# Fitting a minibinder to PilT

The site on twitching motility protein PilT from Verrucomicrobiales poses a problem of mixed chemistry. Its largely helical surface sets hydrophobic side chains beside polar and charged ones, and a binder has to cover the former without leaving the latter short of partners.

Target sequence: MAWVVDSCILLDIALADPQFGSASAQCVASRLADGVVACPVSQIEIVPQFGGQMAQVRHFLKQSGIQHHIDWIEADTEAAADGWAAYVKAKRAGQTLKRPIADIQIGGFALRFQDIITRNPDDFRPWFPGLVIIEP

Starting minibinder, 79 residues: DDDDDDESEEIQRRFLRSVLLLVHARFQLSGGSPSEFKRALEEQLSQFEDEGFDADIIDEFKDRMRELVDEYDEELRRR

Folding the sequences together gives this model.
């Protein structure tokens, strides 16, 4: 089963981050044979690093071996909606002031694959407790 | 072509840095020889040359490749 990669991991690699780049690259490289996927939301989030041009984002993902043609489907909306409902409960209980709509969408997409690679497990675990999270 | 476009050149450098990083990570995991690592990096640079990346930028990264191979060789000796 393929692995979904969070936007922060893509940026670690794209920017050759001096602190996080090597670990993130190793985590992705070890999983390329199984498949690594960047969902549509993560592709959008990184576009500023490519001059606002999606063609360049797609070129980067292709050269990195990261799949980027996997469409958003109705099941992903349903999973993201469940995560959003969990967030609303947590907000009403005073547990957070952040508005995690991008992370909720990424996590909802990732549930179909059951796995996500991220440096920020707290952005996903509260809203998607069944998601397997890999930290580089 | 966009020879004077600083943003276009930075995007090419970004691609090259990220691909070198990923190939390096693959070899750190597998423990392949420095010679195999060098050949893998050369293949990546050749692919970018075929895609029309700026020759001066490619030459810059050939120097970076040699440094990276030396670094990998040292990493293997520390194991």
């Amino acid at each position: 089963m393929a692995w979904v990669v969070d936007s922060c991991i893509l940026l670690d690699i794209a920017l050759a981050d001096p602190q996080f780049g090597s670990a993130s690259a190793q985590c992705v490289a070890s999983r390329l044979a199984d498949g690594v996927v960047a969902c549509p939301v993560s592709q959008i989030e990184i576009v500023p690093q490519f001059g606002g041009q999606m063609a360049q984002v797609r070129h980067f993902l292709k050269q990195s071996g990261i799949q980027h043609h996997i469409d958003w489907i109705e099941a992903d909306t349903e999973a993201a909606a469940d995560g959003w409902a969990a967030y609303v409960k947590a907000k009403r209980a005073g547990q957070t002031l952040k508005r995690p709509i991008a992370d909720i969408q990424i996590g909802g997409f990732a549930l179909r694959f059951q796995d996500i690679i991220t440096r920020n497990p707290d952005d996903f675990r509260p809203w998607f407790p069944g998601l397997v999270i890999i930290e580089p | 072509d966009d020879d004077d476009d600083d943003e276009s050149e930075e995007i090419q450098r970004r691609f090259l840095r990220s691909v070198l990083l990923l190939v390096h990570a693959r070899f750190q995991l597998s423990g392949g020889s420095p010679s195999e690592f060098k050949r893998a990096l050369e293949e990546q640079l050749s692919q970018f040359e075929d895609e029309g990346f700026d020759a001066d930028i490619i030459d810059e990264f050939k120097d970076r490749m040699r440094e990276l191979v030396d670094e990998y060789d040292e990493e293997l000796r520390r194991r």

All structures and outcomes here are computed, and none is confirmed by experiment. Each round mutates the best design so far and is judged against it.

## Round 1: R17->L

Does R17->L weaken binding?

Result: Yes, predicted binding falls sharply. R17, on the binder's first helix, rests against target A16, while the leucine variant has no reliable placement. Arginine's reach or charge may matter here, and it stays.

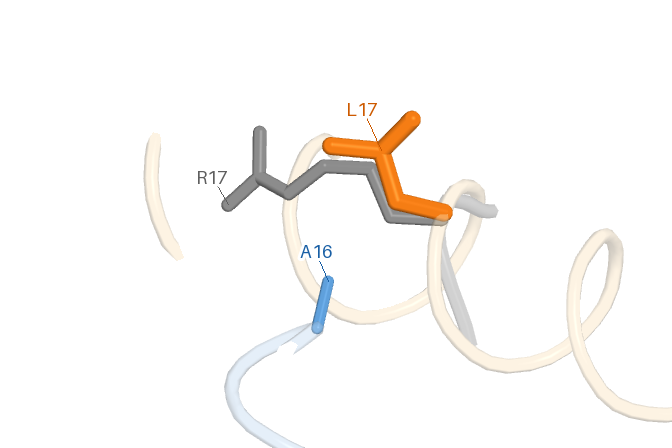
R17->L beside target A16, with the old side chain gray, the new one orange and target residues blue. Dashes in these pictures mark polar contacts in a single prediction; a bond that most other predictions lack is treated as absent in the text.

## Round 2: R17->H + V19->L + A25->V

Is the R17->H + V19->L + A25->V variant a stronger binder?

Result: No, it is predicted to be much weaker and is discarded. Beforehand, binder R17 meets target A16, V19 grazes target Q63, and binder A25 lies against target A25 and Q26. Afterward no dependable complex forms, and the three effects cannot be separated.

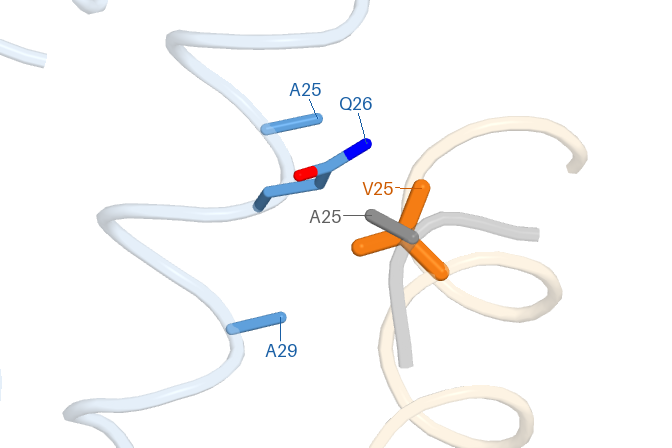
A25->V near target A25, Q26 and A29.

## Round 3: E7->A + Q28->E

Which direction does affinity move with E7->A + Q28->E?

Result: Steeply downward in the prediction, so neither is kept. Binder E7 only brushes target G51, while Q28 hydrogen-bonds to target Q26. The variant's placement is uncertain. Glutamate lacks glutamine's hydrogen-bond donor and adds a charge, which could contribute.

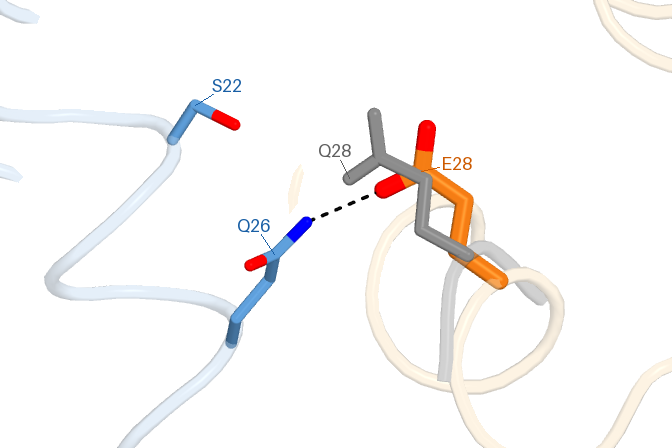
Q28->E near target S22 and Q26.

## Round 4: S18->A

If the binder carries S18->A, does binding get stronger?

Result: No, it is expected to weaken, and serine stays. Binder S18, in the first helix, touches target I13, while alanine meets target I13, A14 and F60. That broader contact does not explain the decline.

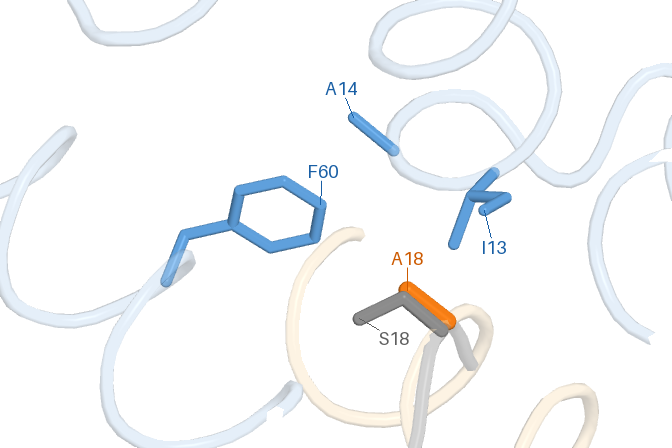
S18->A among target I13, A14 and F60.

## Round 5: Q44->K

How would you describe the impact of Q44->K on binding?

Result: Positive, according to the prediction, and K44 is carried forward. Q44, on the binder's second helix, has no lasting target contact, whereas lysine just reaches target Q63. Elsewhere, binder R14 gains a hydrogen bond to target Q49 and loses contact with target A14, so the benefit may be indirect.

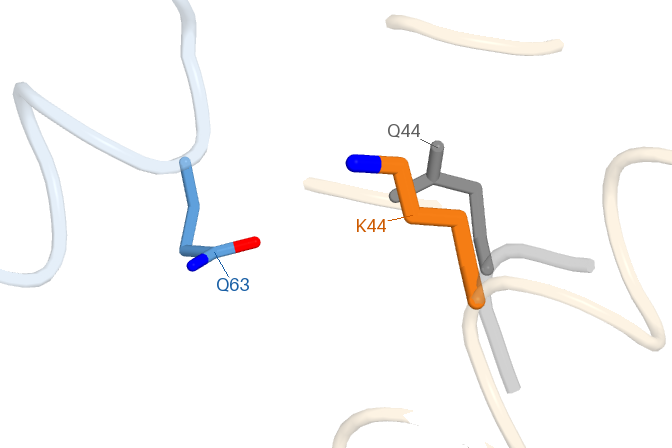
Q44->K beside target Q63.

## Round 6: L22->S + A25->G + Q28->K

Does L22->S + A25->G + Q28->K weaken binding?

Result: Yes, modelled binding is far weaker, and the set is dropped. Binder L22 sits against target I13, A25 and S64, binder A25 meets target A25 and Q26, and Q28 bonds to target Q26. The variant finds no convincing position. Serine gives up hydrophobic surface, glycine tends to loosen helices, and lysine changes a polar pairing, so any could be responsible.

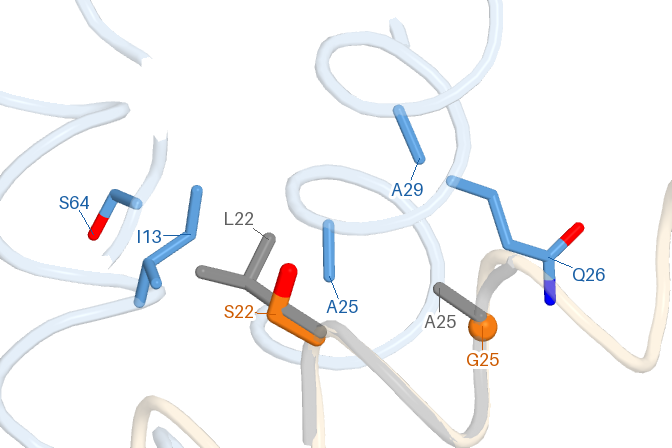
L22->S + A25->G laid onto the earlier design's pose, with target I13, A25, Q26, A29 and S64.

## Round 7: A25->Y

Is the A25->Y variant a stronger binder?

Result: No, it is computed to be much weaker. Binder A25 fits against target A25 and Q26, but with tyrosine no trustworthy arrangement emerges. The helices probably approach too closely for an aromatic ring, and alanine stays.

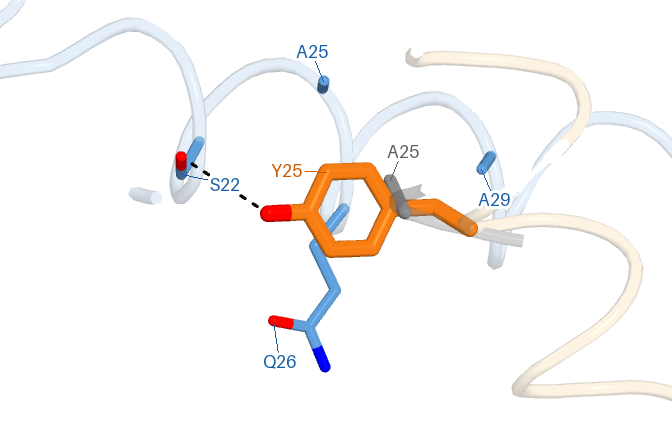
A25->Y facing target S22, A25, Q26 and A29.

## Round 8: L21->T

Which direction does affinity move with L21->T?

Result: Predicted affinity moves far downward, so leucine remains. Binder L21, in the first helix, covers target I13, G21 and A25, and the threonine variant cannot be placed reliably. Threonine is shorter, more polar and less suited to a helix, so it may cover this nonpolar patch poorly.

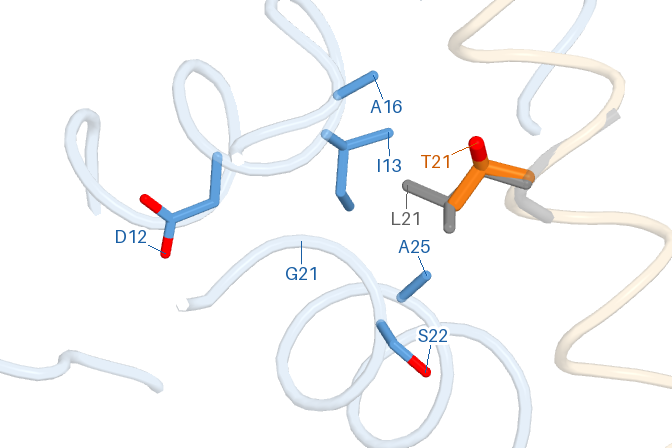
L21->T with target D12, I13, A16, G21, S22 and A25.

## Round 9: R14->Y + E51->K + F53->L

If the binder carries R14->Y + E51->K + F53->L, does binding get stronger?

Result: No, it is expected to weaken greatly, and none is kept. Binder R14 touches target L15 and hydrogen-bonds to target Q49. Binder E51 bonds to target H59, which the binder's loop residue F53 skims. The variant has no settled position, perhaps because polar links on both helices change together.

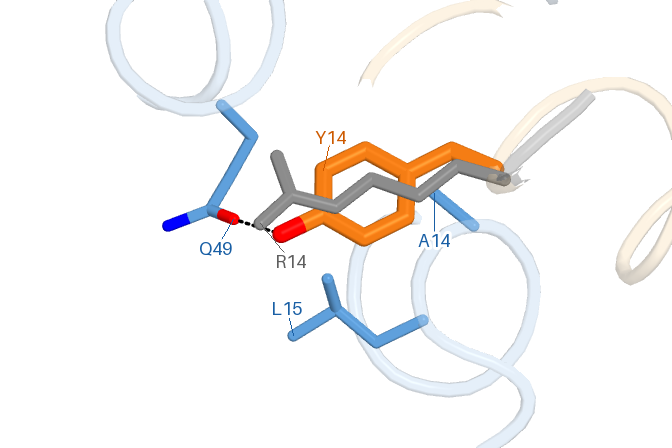
R14->Y near target A14, L15 and Q49.

## Round 10: F15->I

How would you describe the impact of F15->I on binding?

Result: Positive, as modelled, and I15 joins K44 in the best design so far. Binder F15, in the first helix, contacts target F50, Q56, H59 and F60, while isoleucine keeps only H59 and F60. However, binder I11 now reaches target Q56, and R14 reaches target A14 and F50. A smaller hydrophobic side chain may let its neighbours settle closer.

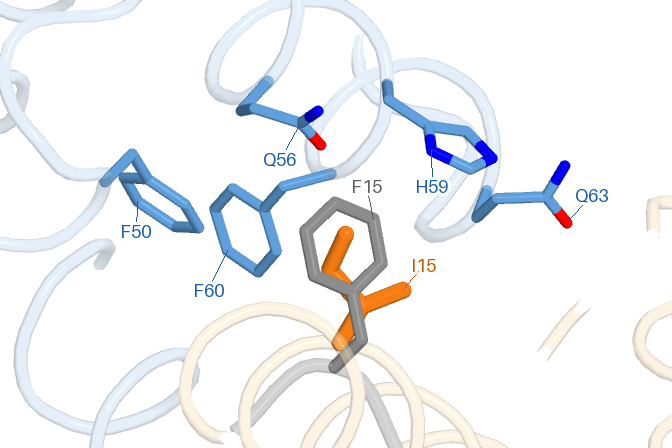
F15->I among target F50, Q56, H59, F60 and Q63.

## Round 11: I15->D + A25->V + F53->M

Does I15->D + A25->V + F53->M weaken binding?

Result: Yes, severely in the prediction, and the variant is set aside. Binder I15 lies against target H59 and F60, binder A25 against target A25 and Q26, and F53 against target H59. No credible complex remains. Burying aspartate's charge beside a phenylalanine is probably costly, though that mutation is not tested alone.

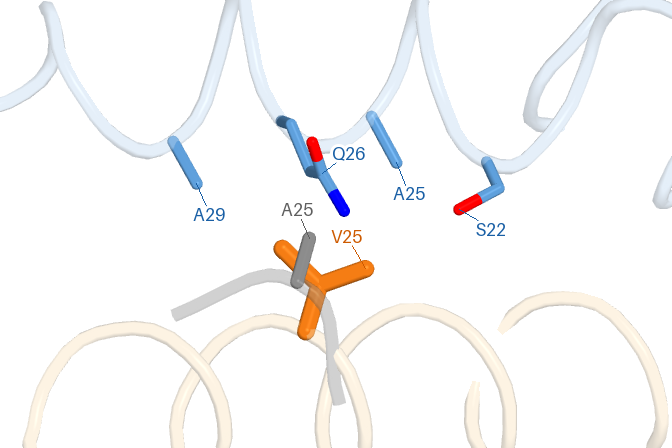
A25->V beside target S22, A25, Q26 and A29.

## Round 12: R14->W

Is the R14->W variant a stronger binder?

Result: No, its predicted binding is far weaker, so arginine stays. Binder R14 runs along target A14, L15 and F50 and hydrogen-bonds to the backbone of target Q49. With tryptophan the placement becomes uncertain. A rigid ring probably cannot replace a flexible chain tipped with hydrogen-bond donors, a reading that also fits the earlier tyrosine variant.

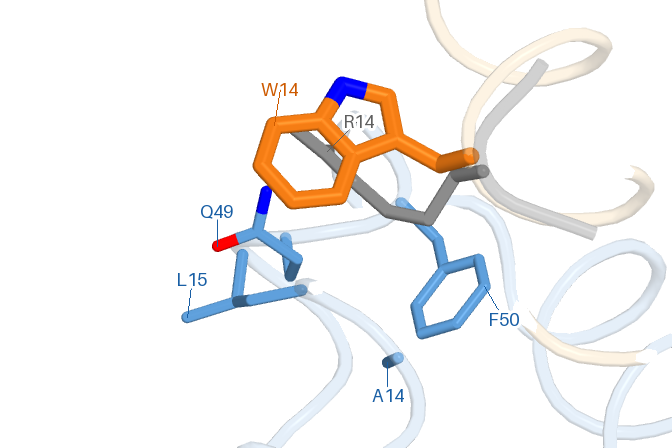
R14->W with target A14, L15, Q49 and F50.

## Round 13: A25->V

Which direction does affinity move with A25->V alone?

Result: Sharply downward, as computed, and alanine is retained. Valine still touches target A25 and Q26, but binder R14, I15 and L21 lose target F50, H59 and G21, respectively. New contacts from I15 to target F50 and from K44 to the target Q63 backbone do not compensate. As with tyrosine, added bulk seems to disturb a close fit, which may also contribute in rounds 2 and 11.

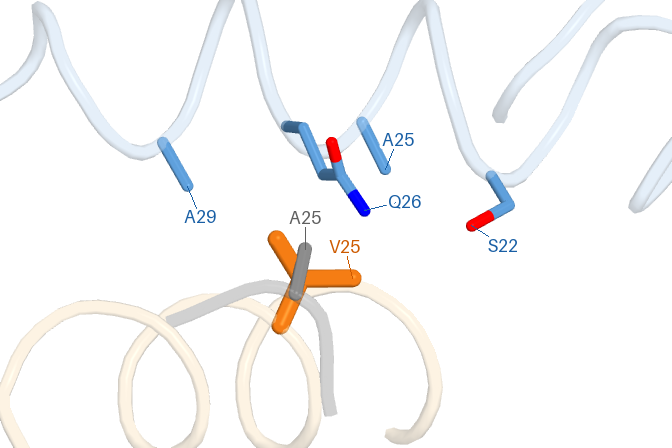
A25->V facing target S22, A25, Q26 and A29.

## Round 14: L21->Y

If the binder carries L21->Y, does binding get stronger?

Result: No, it is predicted to weaken markedly, and leucine stays. Tyrosine keeps leucine's contacts with target G21 and A25, adds target A16, and hydrogen-bonds to the target S22 backbone. Binder I15 and K44 also gain contacts, but R14 leaves target F50 and E51 loses its bond to target H59. The ring may gain locally at the expense of the wider fit.

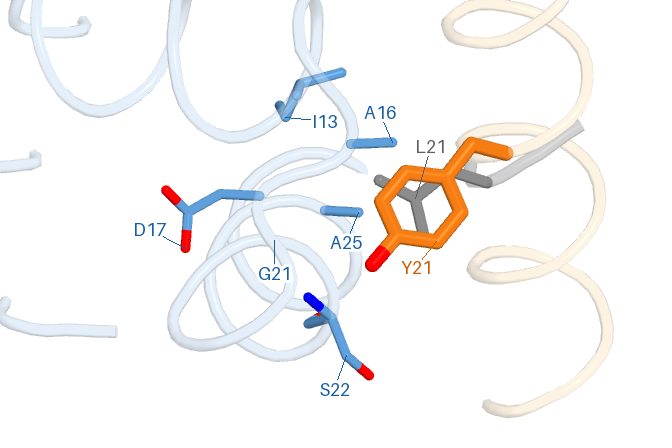
L21->Y with target I13, A16, D17, G21, S22 and A25.

## Round 15: L21->A + E51->K

How would you describe the impact of L21->A + E51->K on binding?

Result: Strongly negative in the prediction, so both are dropped. Where binder L21 covers target G21 and A25, alanine only grazes the latter. Binder E51 hydrogen-bonds to target H59 and Q63, whereas lysine leans on H59 and brings positive charge near target K62. Lost packing and repulsion could both contribute.

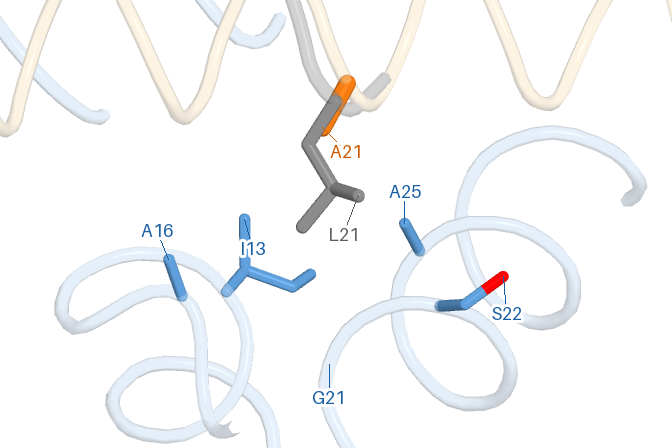
L21->A near target I13, A16, G21, S22 and A25.

## Round 16: Q47->S + F48->M

Does Q47->S + F48->M weaken binding?

Result: No, it strengthens predicted binding, and both are carried forward. On the binder's second helix, serine gives up Q47's hydrogen bond to target Q63, while methionine keeps F48's contact with that residue. Binder K44 gains a bond to the target Q63 backbone, and E51 forms a salt bridge with target K62. Binder I15 trades target H59 for F50, while R14 and R17 lose target F50 and A16, respectively. The slimmer pair may let the helix seat better, though neither can be credited alone.

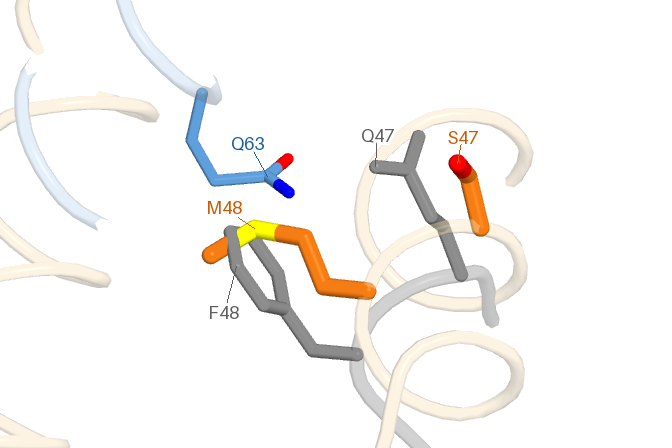
Q47->S + F48->M around target Q63.

## Round 17: D50->R

Is the D50->R variant a stronger binder?

Result: No, it is expected to bind about as well, and aspartate stays. Neither side chain at this position in the binder's second helix engages the target steadily, which probably explains why reversing the charge matters so little.

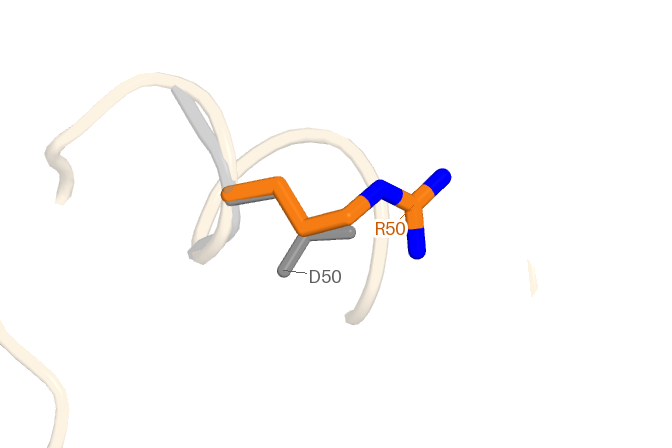
D50->R, with no target residue close enough to draw.

## Round 18: R79->Q

Which direction does affinity move with R79->Q?

Result: Modelled affinity stays about where it is, and the mutation is not kept. Position 79 lies in a loop at the binder's end, where neither arginine nor glutamine holds a target contact.

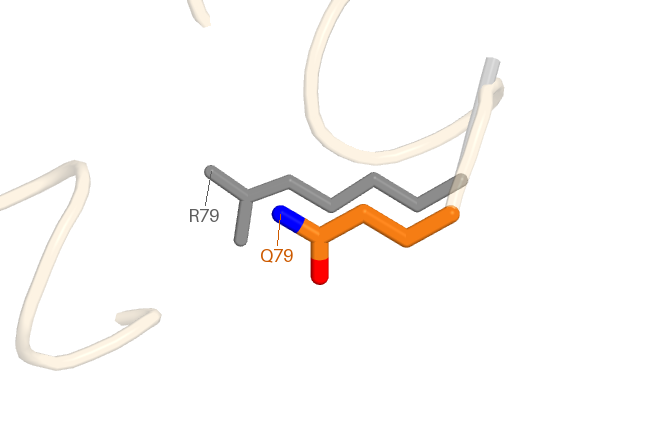
R79->Q, with no target residue within drawing range.

## Round 19: S8->L + L16->A + S18->A

If the binder carries S8->L + L16->A + S18->A, does binding get stronger?

Result: Yes, it is predicted to strengthen, and all three first-helix mutations are kept. Binder L8 brushes target Q56 where serine has no steady partner, and binder position 16 stays out of contact. A18 meets target I13, A14 and F60, as S18 does by this stage.

Elsewhere, binder I15 gains target Q56, R17 regains target A16, and S47 hydrogen-bonds to target Q63. Binder F53 leaves target Q63, and K44 loses a bond to it while keeping the one to its backbone. Since S18->A alone is unfavorable in round 4, its effect may depend on its surroundings, or its companions may outweigh it.

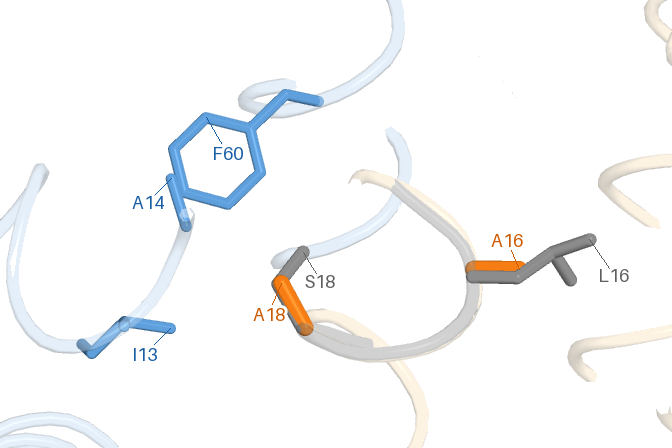
L16->A + S18->A with target I13, A14 and F60.

## What this target wants from a binder

The best design overall comes from round 19 and is predicted to bind far better than the start, with a confidently modelled interface. It carries S8->L + F15->I + L16->A + S18->A + Q44->K + Q47->S + F48->M.

Final sequence: DDDDDDELEEIQRRIARAVLLLVHARFQLSGGSPSEFKRALEEKLSSMEDEGFDADIIDEFKDRMRELVDEYDEELRRR

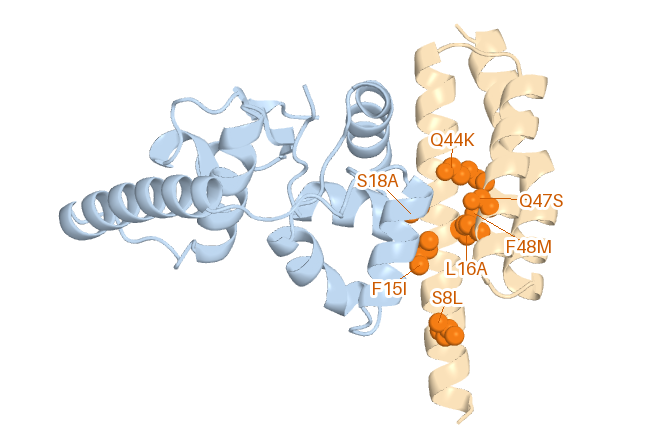
The final complex, with the target pale blue, the binder pale orange and side chains that differ from the start as orange spheres.

The predictions favor a first helix with a closely sized hydrophobic face. Binder I11 and I15 cover target F50 and Q56, with isoleucine preferred to phenylalanine at 15. Binder A18 and L22 meet target I13, L21 covers target A16, G21 and A25, and L29 reaches target Q26, A29 and S30. Binder position 21 does better with leucine than threonine or tyrosine, and position 25 with alanine than valine or tyrosine.

Around that face, they favor long polar side chains: binder R14 at the target Q49 backbone, R17 beside target A16, and Q28 at target Q26. On the second helix, K44, S47 and M48 gather around target Q63, while acidic E51 pairs with target H59, K62 and Q63. Support for L22, Q28, S47, M48 and E51 comes only from contacts and combined mutations, and I11 and L29 are never varied.

The predictions argue against extra bulk at binder position 25, aromatic rings at 14 or 21, and leucine at 17. Less directly, they discourage negative charge at binder position 15 and positive charge near target K62.